User: The target is a YCII-related domain-containing protein from Alcanivoracaceae.

Target sequence: MKYLCLVYIDEQRLAALPRQALDRLAADSAAYDSALQQRHCVLDARCLRSAQLATTVRPGHPDANVPLITDGPYADTSEQLSGYMLIEAGDLDQAIRIAAQIPAGALGCVEIRPLGP

Starting nanobody, numbered sequentially along the chain: QVQLQESGGGLVQTGGSLRLSCKASGRTSSIIITAWSRQAPGKQREFVASIGTRTGRTYYSGSVKGRFTVSRDNAKETVYLQMNDLKPEDSAVYYCAAIAEIPSSSLFPYYSYWGRGTQVTVSS

Structure prediction before any mutation:
Amino acid sequence: MKYLCLVYIDEQRLAALPRQALDRLAADSAAYDSALQQRHCVLDARCLRSAQLATTVRPGHPDANVPLITDGPYADTSEQLSGYMLIEAGDLDQAIRIAAQIPAGALGCVEIRPLGP
Amino acid sequence: QVQLQESGGGLVQTGGSLRLSCKASGRTSSIIITAWSRQAPGKQREFVASIGTRTGRTYYSGSVKGRFTVSRDNAKETVYLQMNDLKPEDSAVYYCAAIAEIPSSSLFPYYSYWGRGTQVTVSS
Repeated sequence: MKYLCLVYIDEQRLAALPRQALDRLAADSAAYDSALQQRHCVLDARCLRSAQLATTVRPGHPDANVPLITDGPYADTSEQLSGYMLIEAGDLDQAIRIAAQIPAGALGCVEIRPLGP
Repeated sequence: QVQLQESGGGLVQTGGSLRLSCKASGRTSSIIITAWSRQAPGKQREFVASIGTRTGRTYYSGSVKGRFTVSRDNAKETVYLQMNDLKPEDSAVYYCAAIAEIPSSSLFPYYSYWGRGTQVTVSS
């Protein structure tokens, strides 16, 4: 079964990291990426550019046909989507074990979504 | 690839105001967040405030909220920290930091650059 892991990072916690802690987290993230590739359970994974660079488009009601375009992410929260990992797992318990070890998730959370048919 | 220069520190009386500046140069387009931290003698460095490069979203530590304001002048590549109602406990070296995106295949493609700091001393 395929699961999409959505990695969220808290912008305030990222901004507050001392250099040594940031460097350690970057190293742990690279190591985990390598470990997961060897297990062949990752179908696709990408970091996203910062939510600071997001553009939100609201297409509008069909009657109006005028989109609303705003700078920034759709959610006005400190935890922002920063990356994803598409995984193959036997069940949700296995998906949770994989997601729980994603180092960047320590600065926020990981949301696991099963893929639709 | 990014250099940061703080300025505007000095001596000020309790209740006074001071404005710090952080000018960025080099590959500044990679910067996504600029932050202020401070370190008093014998204490750990602590987060003060931050501002997002594009959205302008700000965050403040509880100890400074309501007294300090962070802002950005994009044309000058400069981030400011306006400090009002200063107290002796605000005395510290203030550091500017920039979080930049770097090329990386991992899910954590960040690097931080730090300035050399500027001294703020608040007398009673």

Expert: All structures and outcomes here come from comparing computed predictions, not from measurements.

User: If the binder's Arg57Phe variant were built, would it beat the starting design at binding the target?

Expert: Probably not; it is predicted to fall far short. In CDR2, Arg57 forms salt bridges with target Glu11 and Asp76 and a hydrogen bond to the backbone of target Thr77. Phenylalanine can do neither and only grazes target Gln52 and Pro73. Nearby binder residues Arg54 and Thr55 also lose contacts, so the ring may unsettle the loop. Arg57 stays.

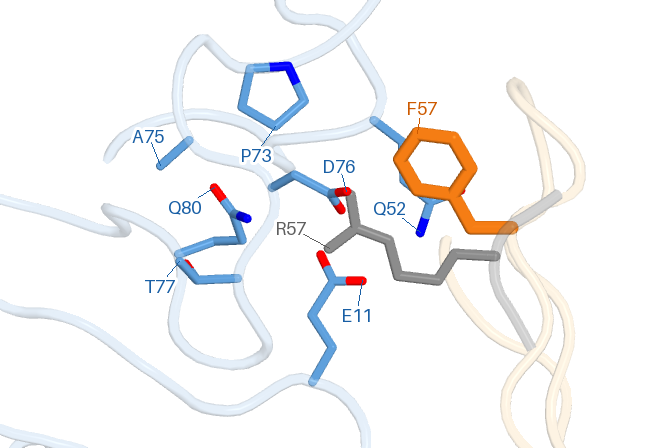
Arg57Phe, with the old side chain gray, the new one orange, and target residues including Glu11, Asp76 and Thr77 blue. Only one of the repeated predictions is pictured each time, with dashes for its possible hydrogen bonds; the description keeps to bonds found in a majority of the models.

User: Does Tyr59Val damage the interface?

Expert: No, binding is predicted to hold. The CDR2 tyrosine hydrogen-bonds to target Glu11 and rests against Gln12 and Ser78, while valine keeps only Gln12. A new hydrogen bond from binder Ser50 to target Gln12 may help compensate. With no gain, the change is dropped.

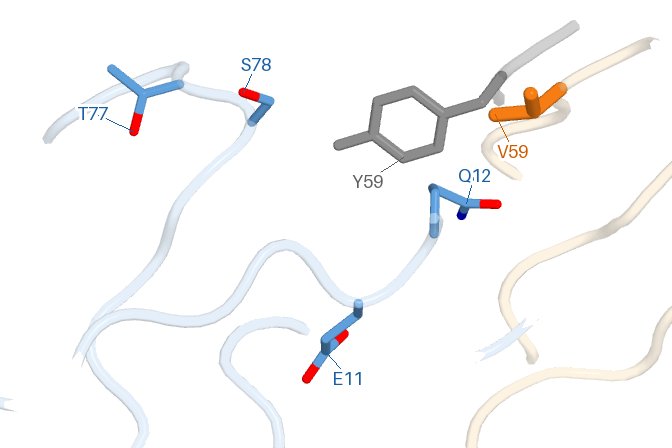
Tyr59Val with target Glu11, Gln12 and Ser78.

User: What does Ser112Asn do to the strength of the complex?

Expert: It weakens it greatly in the prediction, so Ser112 stays. This CDR3 serine only brushes target Arg19 and Leu22. Asparagine lies against Leu22 and hydrogen-bonds to the backbone of target Leu17, but binder Phe47 loses contact with target Ala15 and Ala16. The larger side chain may shift how that helix sits, costing more than the new bond returns.

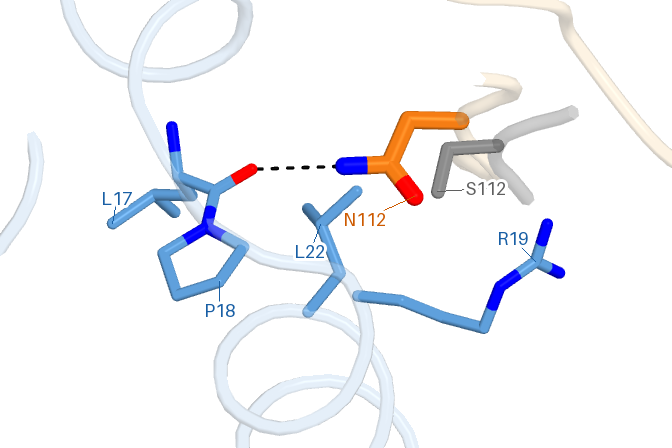
Ser112Asn with target Leu17, Arg19 and Leu22.

User: Would Tyr111Lys bind better than the best design so far?

Expert: Most likely, yes. It is predicted to improve binding and is carried forward. The contacts don't explain why: the CDR3 tyrosine skims target Leu22 and Asp23, and lysine skims only Leu22. Some contacts elsewhere even disappear, including the salt bridge from binder Arg54 to target Asp71.

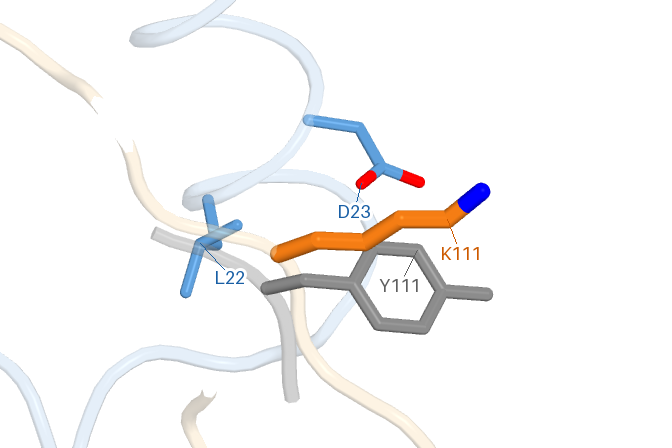
Tyr111Lys with target Leu22 and Asp23.

User: Can you tell me whether Ser106Asn harms the interface?

Expert: Yes, predicted binding suffers, and serine is kept. Both side chains touch target Ser29 from CDR3, and asparagine also reaches Asp33 on the same helix. No lost contact accounts for the decline, though the amide may fit less well here than a small hydroxyl.

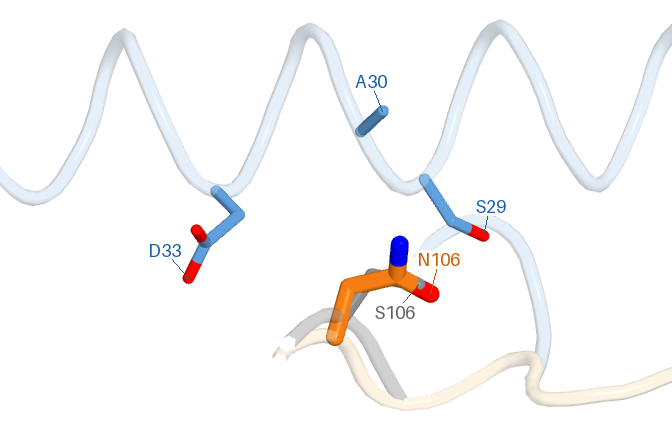
Ser106Asn with target Ser29, Ala30 and Asp33.

User: How does Tyr110Lys affect the strength of the complex?

Expert: It is expected to weaken it, so the change is set aside. Tyr110, in CDR3, lies against target Leu14, and lysine keeps that contact. A flexible, charged chain is probably a poorer partner for this hydrophobic spot than an aromatic ring.

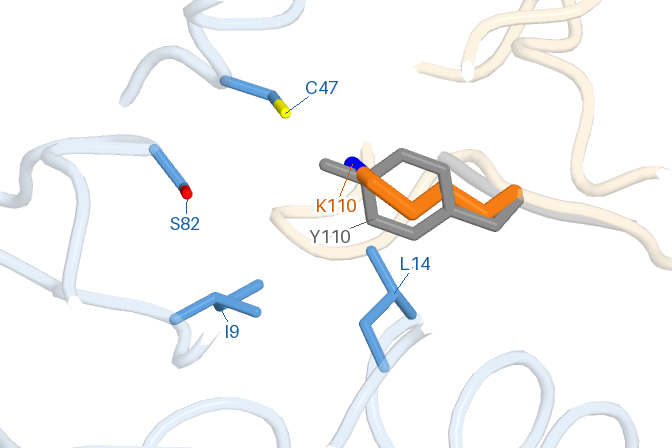
Tyr110Lys with target Ile9, Leu14, Cys47 and Ser82.

User: Would a Tyr110Ser variant outdo the best design so far?

Expert: Probably not; it is predicted to be far worse, and Tyr110 stays. The modelled arrangement is too uncertain to say what serine touches. Together with the lysine step, this suggests that the surface around target Leu14 needs a large, mostly nonpolar cover.

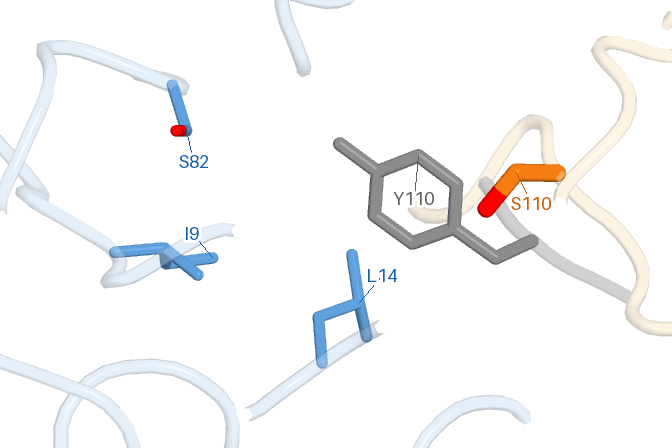
Tyr110Ser with target Ile9, Leu14 and Ser82.

User: Is Arg54Tyr damaging to the interface?

Expert: No, it is predicted to benefit binding, and it joins Tyr111Lys in the best design so far. Both CDR2 residues sit against target Gln52 and Leu53 and make a backbone hydrogen bond to Gln52. Tyrosine adds a hydrogen bond to target Arg49. That bond, and the removal of a positive charge near Arg49, plausibly explain the gain.

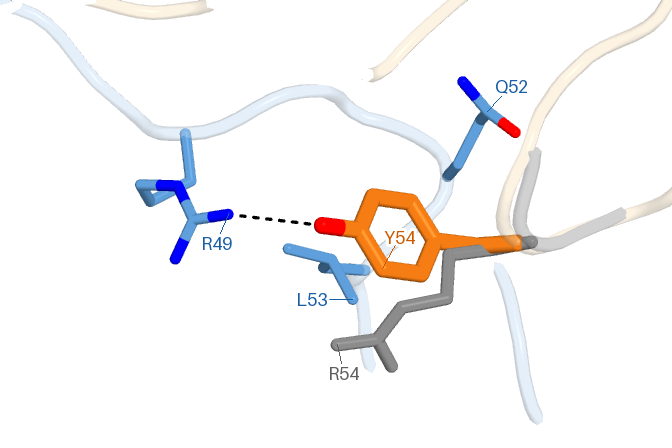
Arg54Tyr with target Arg49, Gln52 and Leu53.

User: What does Arg57Ile do to binding strength?

Expert: Nothing notable in the prediction, so Arg57 remains. In this design its only steady contact is the salt bridge to target Asp76, and isoleucine makes no lasting contact. That bridge therefore looks dispensable. The earlier phenylalanine penalty may reflect the ring itself, or arginine's wider role in the starting design.

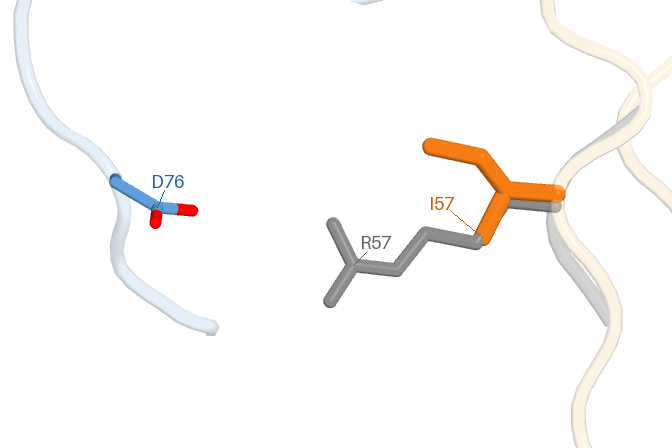
Arg57Ile with target Asp76.

User: If Tyr54Trp were built, would it beat the best design so far?

Expert: Probably not; they are predicted to be even, and tyrosine stays. Tryptophan keeps the contacts with target Gln52 and Leu53 but loses the hydrogen bond to Arg49. That bond thus seems less important than having a neutral aromatic side chain here, although the larger ring could be making up for it.

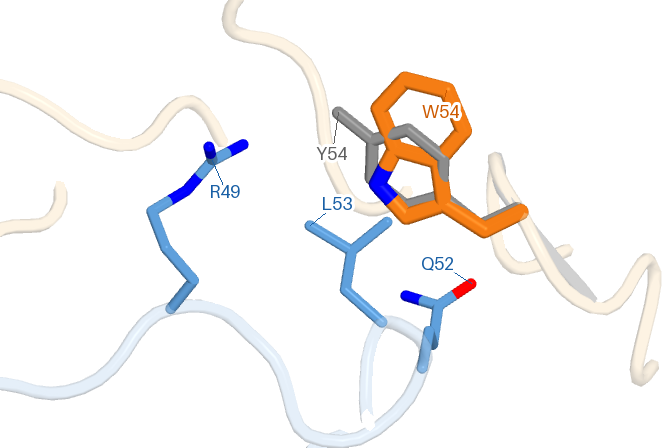
Tyr54Trp with target Arg49, Gln52 and Leu53.

User: Does Ser106Thr hurt the interface?

Expert: No, computed binding holds, though the change isn't adopted. Threonine keeps serine's contact with target Ser29 and adds Ala30. Given the asparagine result, this helix face seems to prefer a compact side chain bearing a hydroxyl.

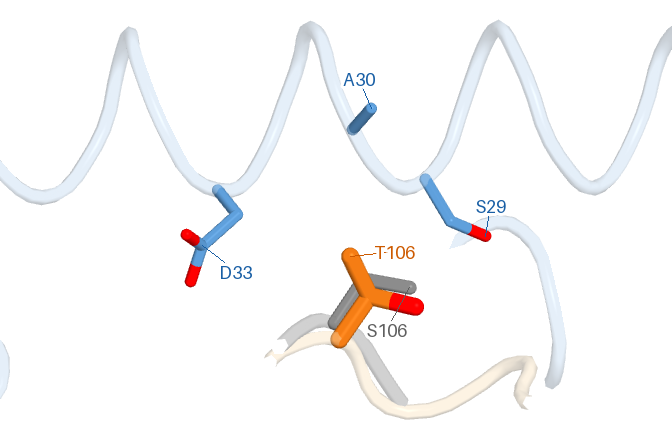
Ser106Thr with target Ser29, Ala30 and Asp33.

User: What effect does Tyr59Pro have on the complex?

Expert: Its predicted strength is about the same, so Tyr59 stays. By now the tyrosine rests only on target Gln12, and proline does likewise. Binder Trp114 picks up a contact with target Pro18, with no evident benefit.

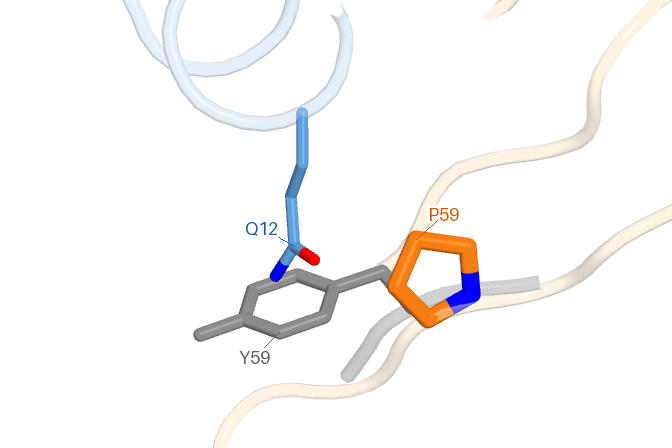
Tyr59Pro with target Gln12.

User: Would Tyr59Thr bind more tightly than the best design so far?

Expert: Probably not; the predictions put them level, and tyrosine is retained. Threonine keeps the contact with target Gln12 and adds a hydrogen bond to it. Such a bond may gain little because both partners must give up bonds to water.

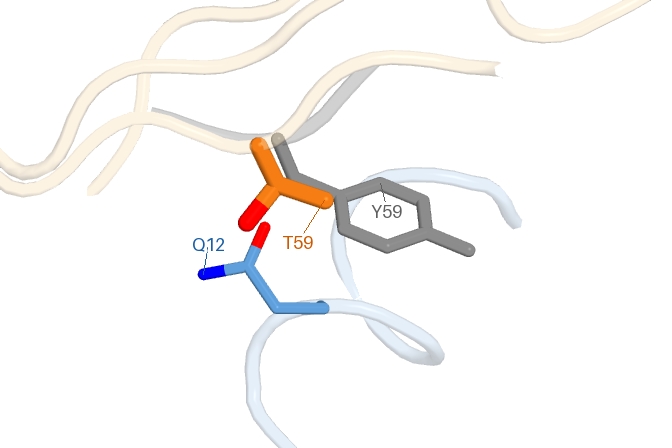
Tyr59Thr with target Gln12.

User: Would Ser50Met in the binder disrupt the interface?

Expert: No, binding is expected to hold. This CDR2 serine hardly reaches target Ala15, whereas the longer methionine settles against Gln12 and Ala15, and binder Trp114 gains target Pro18. The extra contact may be offset by the cost of immobilizing a flexible chain. Serine stays.

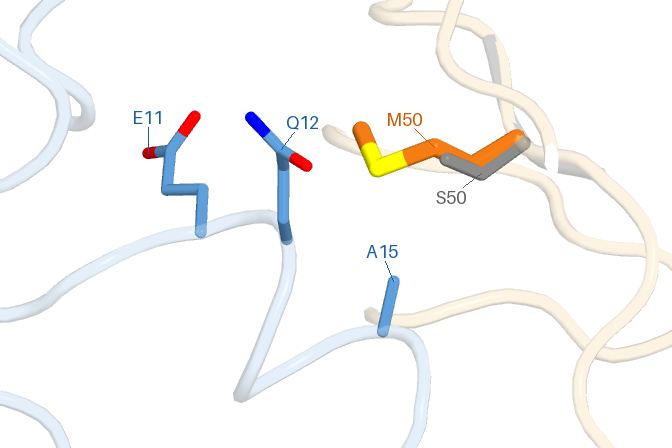
Binder Ser50Met with target Glu11, Gln12 and Ala15.

User: What does Gly52Ser do to the strength of the complex?

Expert: Nothing notable, as modelled, and glycine is kept. Either residue at this CDR2 position makes only glancing contact with target Gln52. Binder Thr55 loses a hydrogen bond to that glutamine, apparently at little cost.

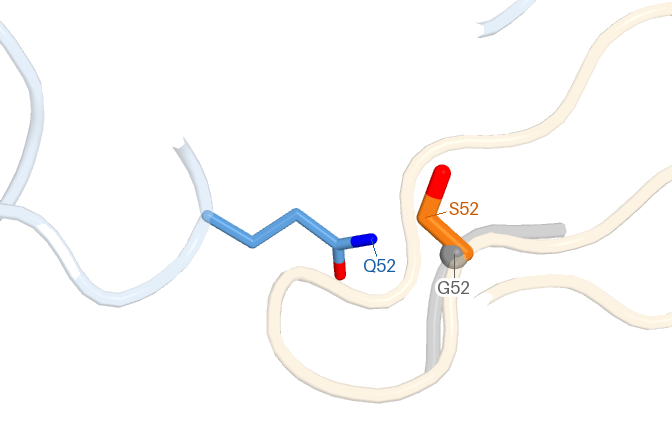
Binder Gly52Ser with target Gln52.

User: Would a Tyr59Gly variant beat the best design so far?

Expert: Probably not; predicted binding is even, so it isn't carried forward. Removing the side chain leaves only a faint touch on target Gln12. With valine, proline and threonine also neutral, the tyrosine ring appears to contribute little.

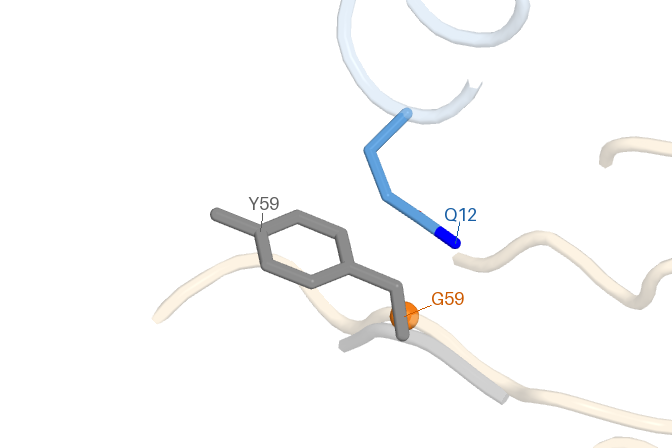
Tyr59Gly with target Gln12.

User: Which design is best overall?

Expert: The Arg54Tyr/Tyr111Lys variant, which is predicted to bind far better than the start and has a confidently modelled interface.

Its sequence is: QVQLQESGGGLVQTGGSLRLSCKASGRTSSIIITAWSRQAPGKQREFVASIGTYTGRTYYSGSVKGRFTVSRDNAKETVYLQMNDLKPEDSAVYYCAAIAEIPSSSLFPYKSYWGRGTQVTVSS

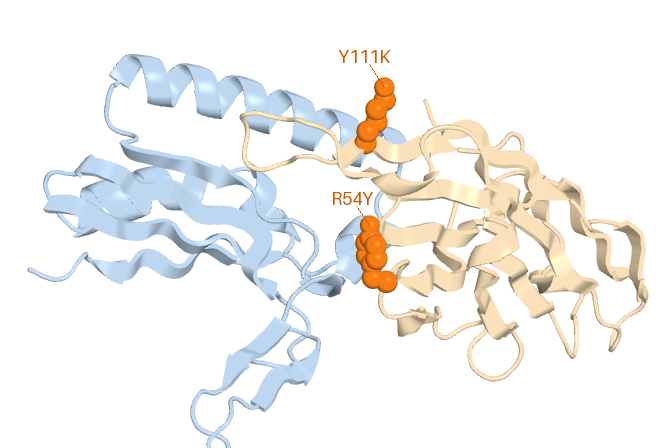
The whole final complex, with the target pale blue, the binder pale orange, and the Arg54Tyr/Tyr111Lys side chains as orange spheres.

User: What does this target want from a binder?

Expert: The predictions favor large hydrophobic side chains in CDR3. Binder Phe108 nestles among target Leu14, Leu22, Leu25, Ala26, Ala104 and Leu107, while the binder's own Leu107 lies on target Arg46, Cys47, Tyr84 and Met85. Binder Glu101 adds a salt bridge to target Arg49. No step changes these three, so their importance is inferred from contacts. Binder Tyr110 covers target Ile9 and Leu14, and its ring is favored over both lysine and serine.

In CDR2, they favor backbone hydrogen bonds with target Gln52 and a neutral aromatic residue at binder position 54, beside target Arg49 and Leu53. Lysine is preferred to tyrosine at position 111 in CDR3, for unclear reasons. Binder position 59 is permissive, and positions 50 and 52 tolerate methionine and serine respectively.

The predictions favor keeping serine or threonine at binder position 106 and serine at 112. They argue against asparagine at either, even though it adds contacts, and against phenylalanine at 57, where arginine or isoleucine serves in the final design.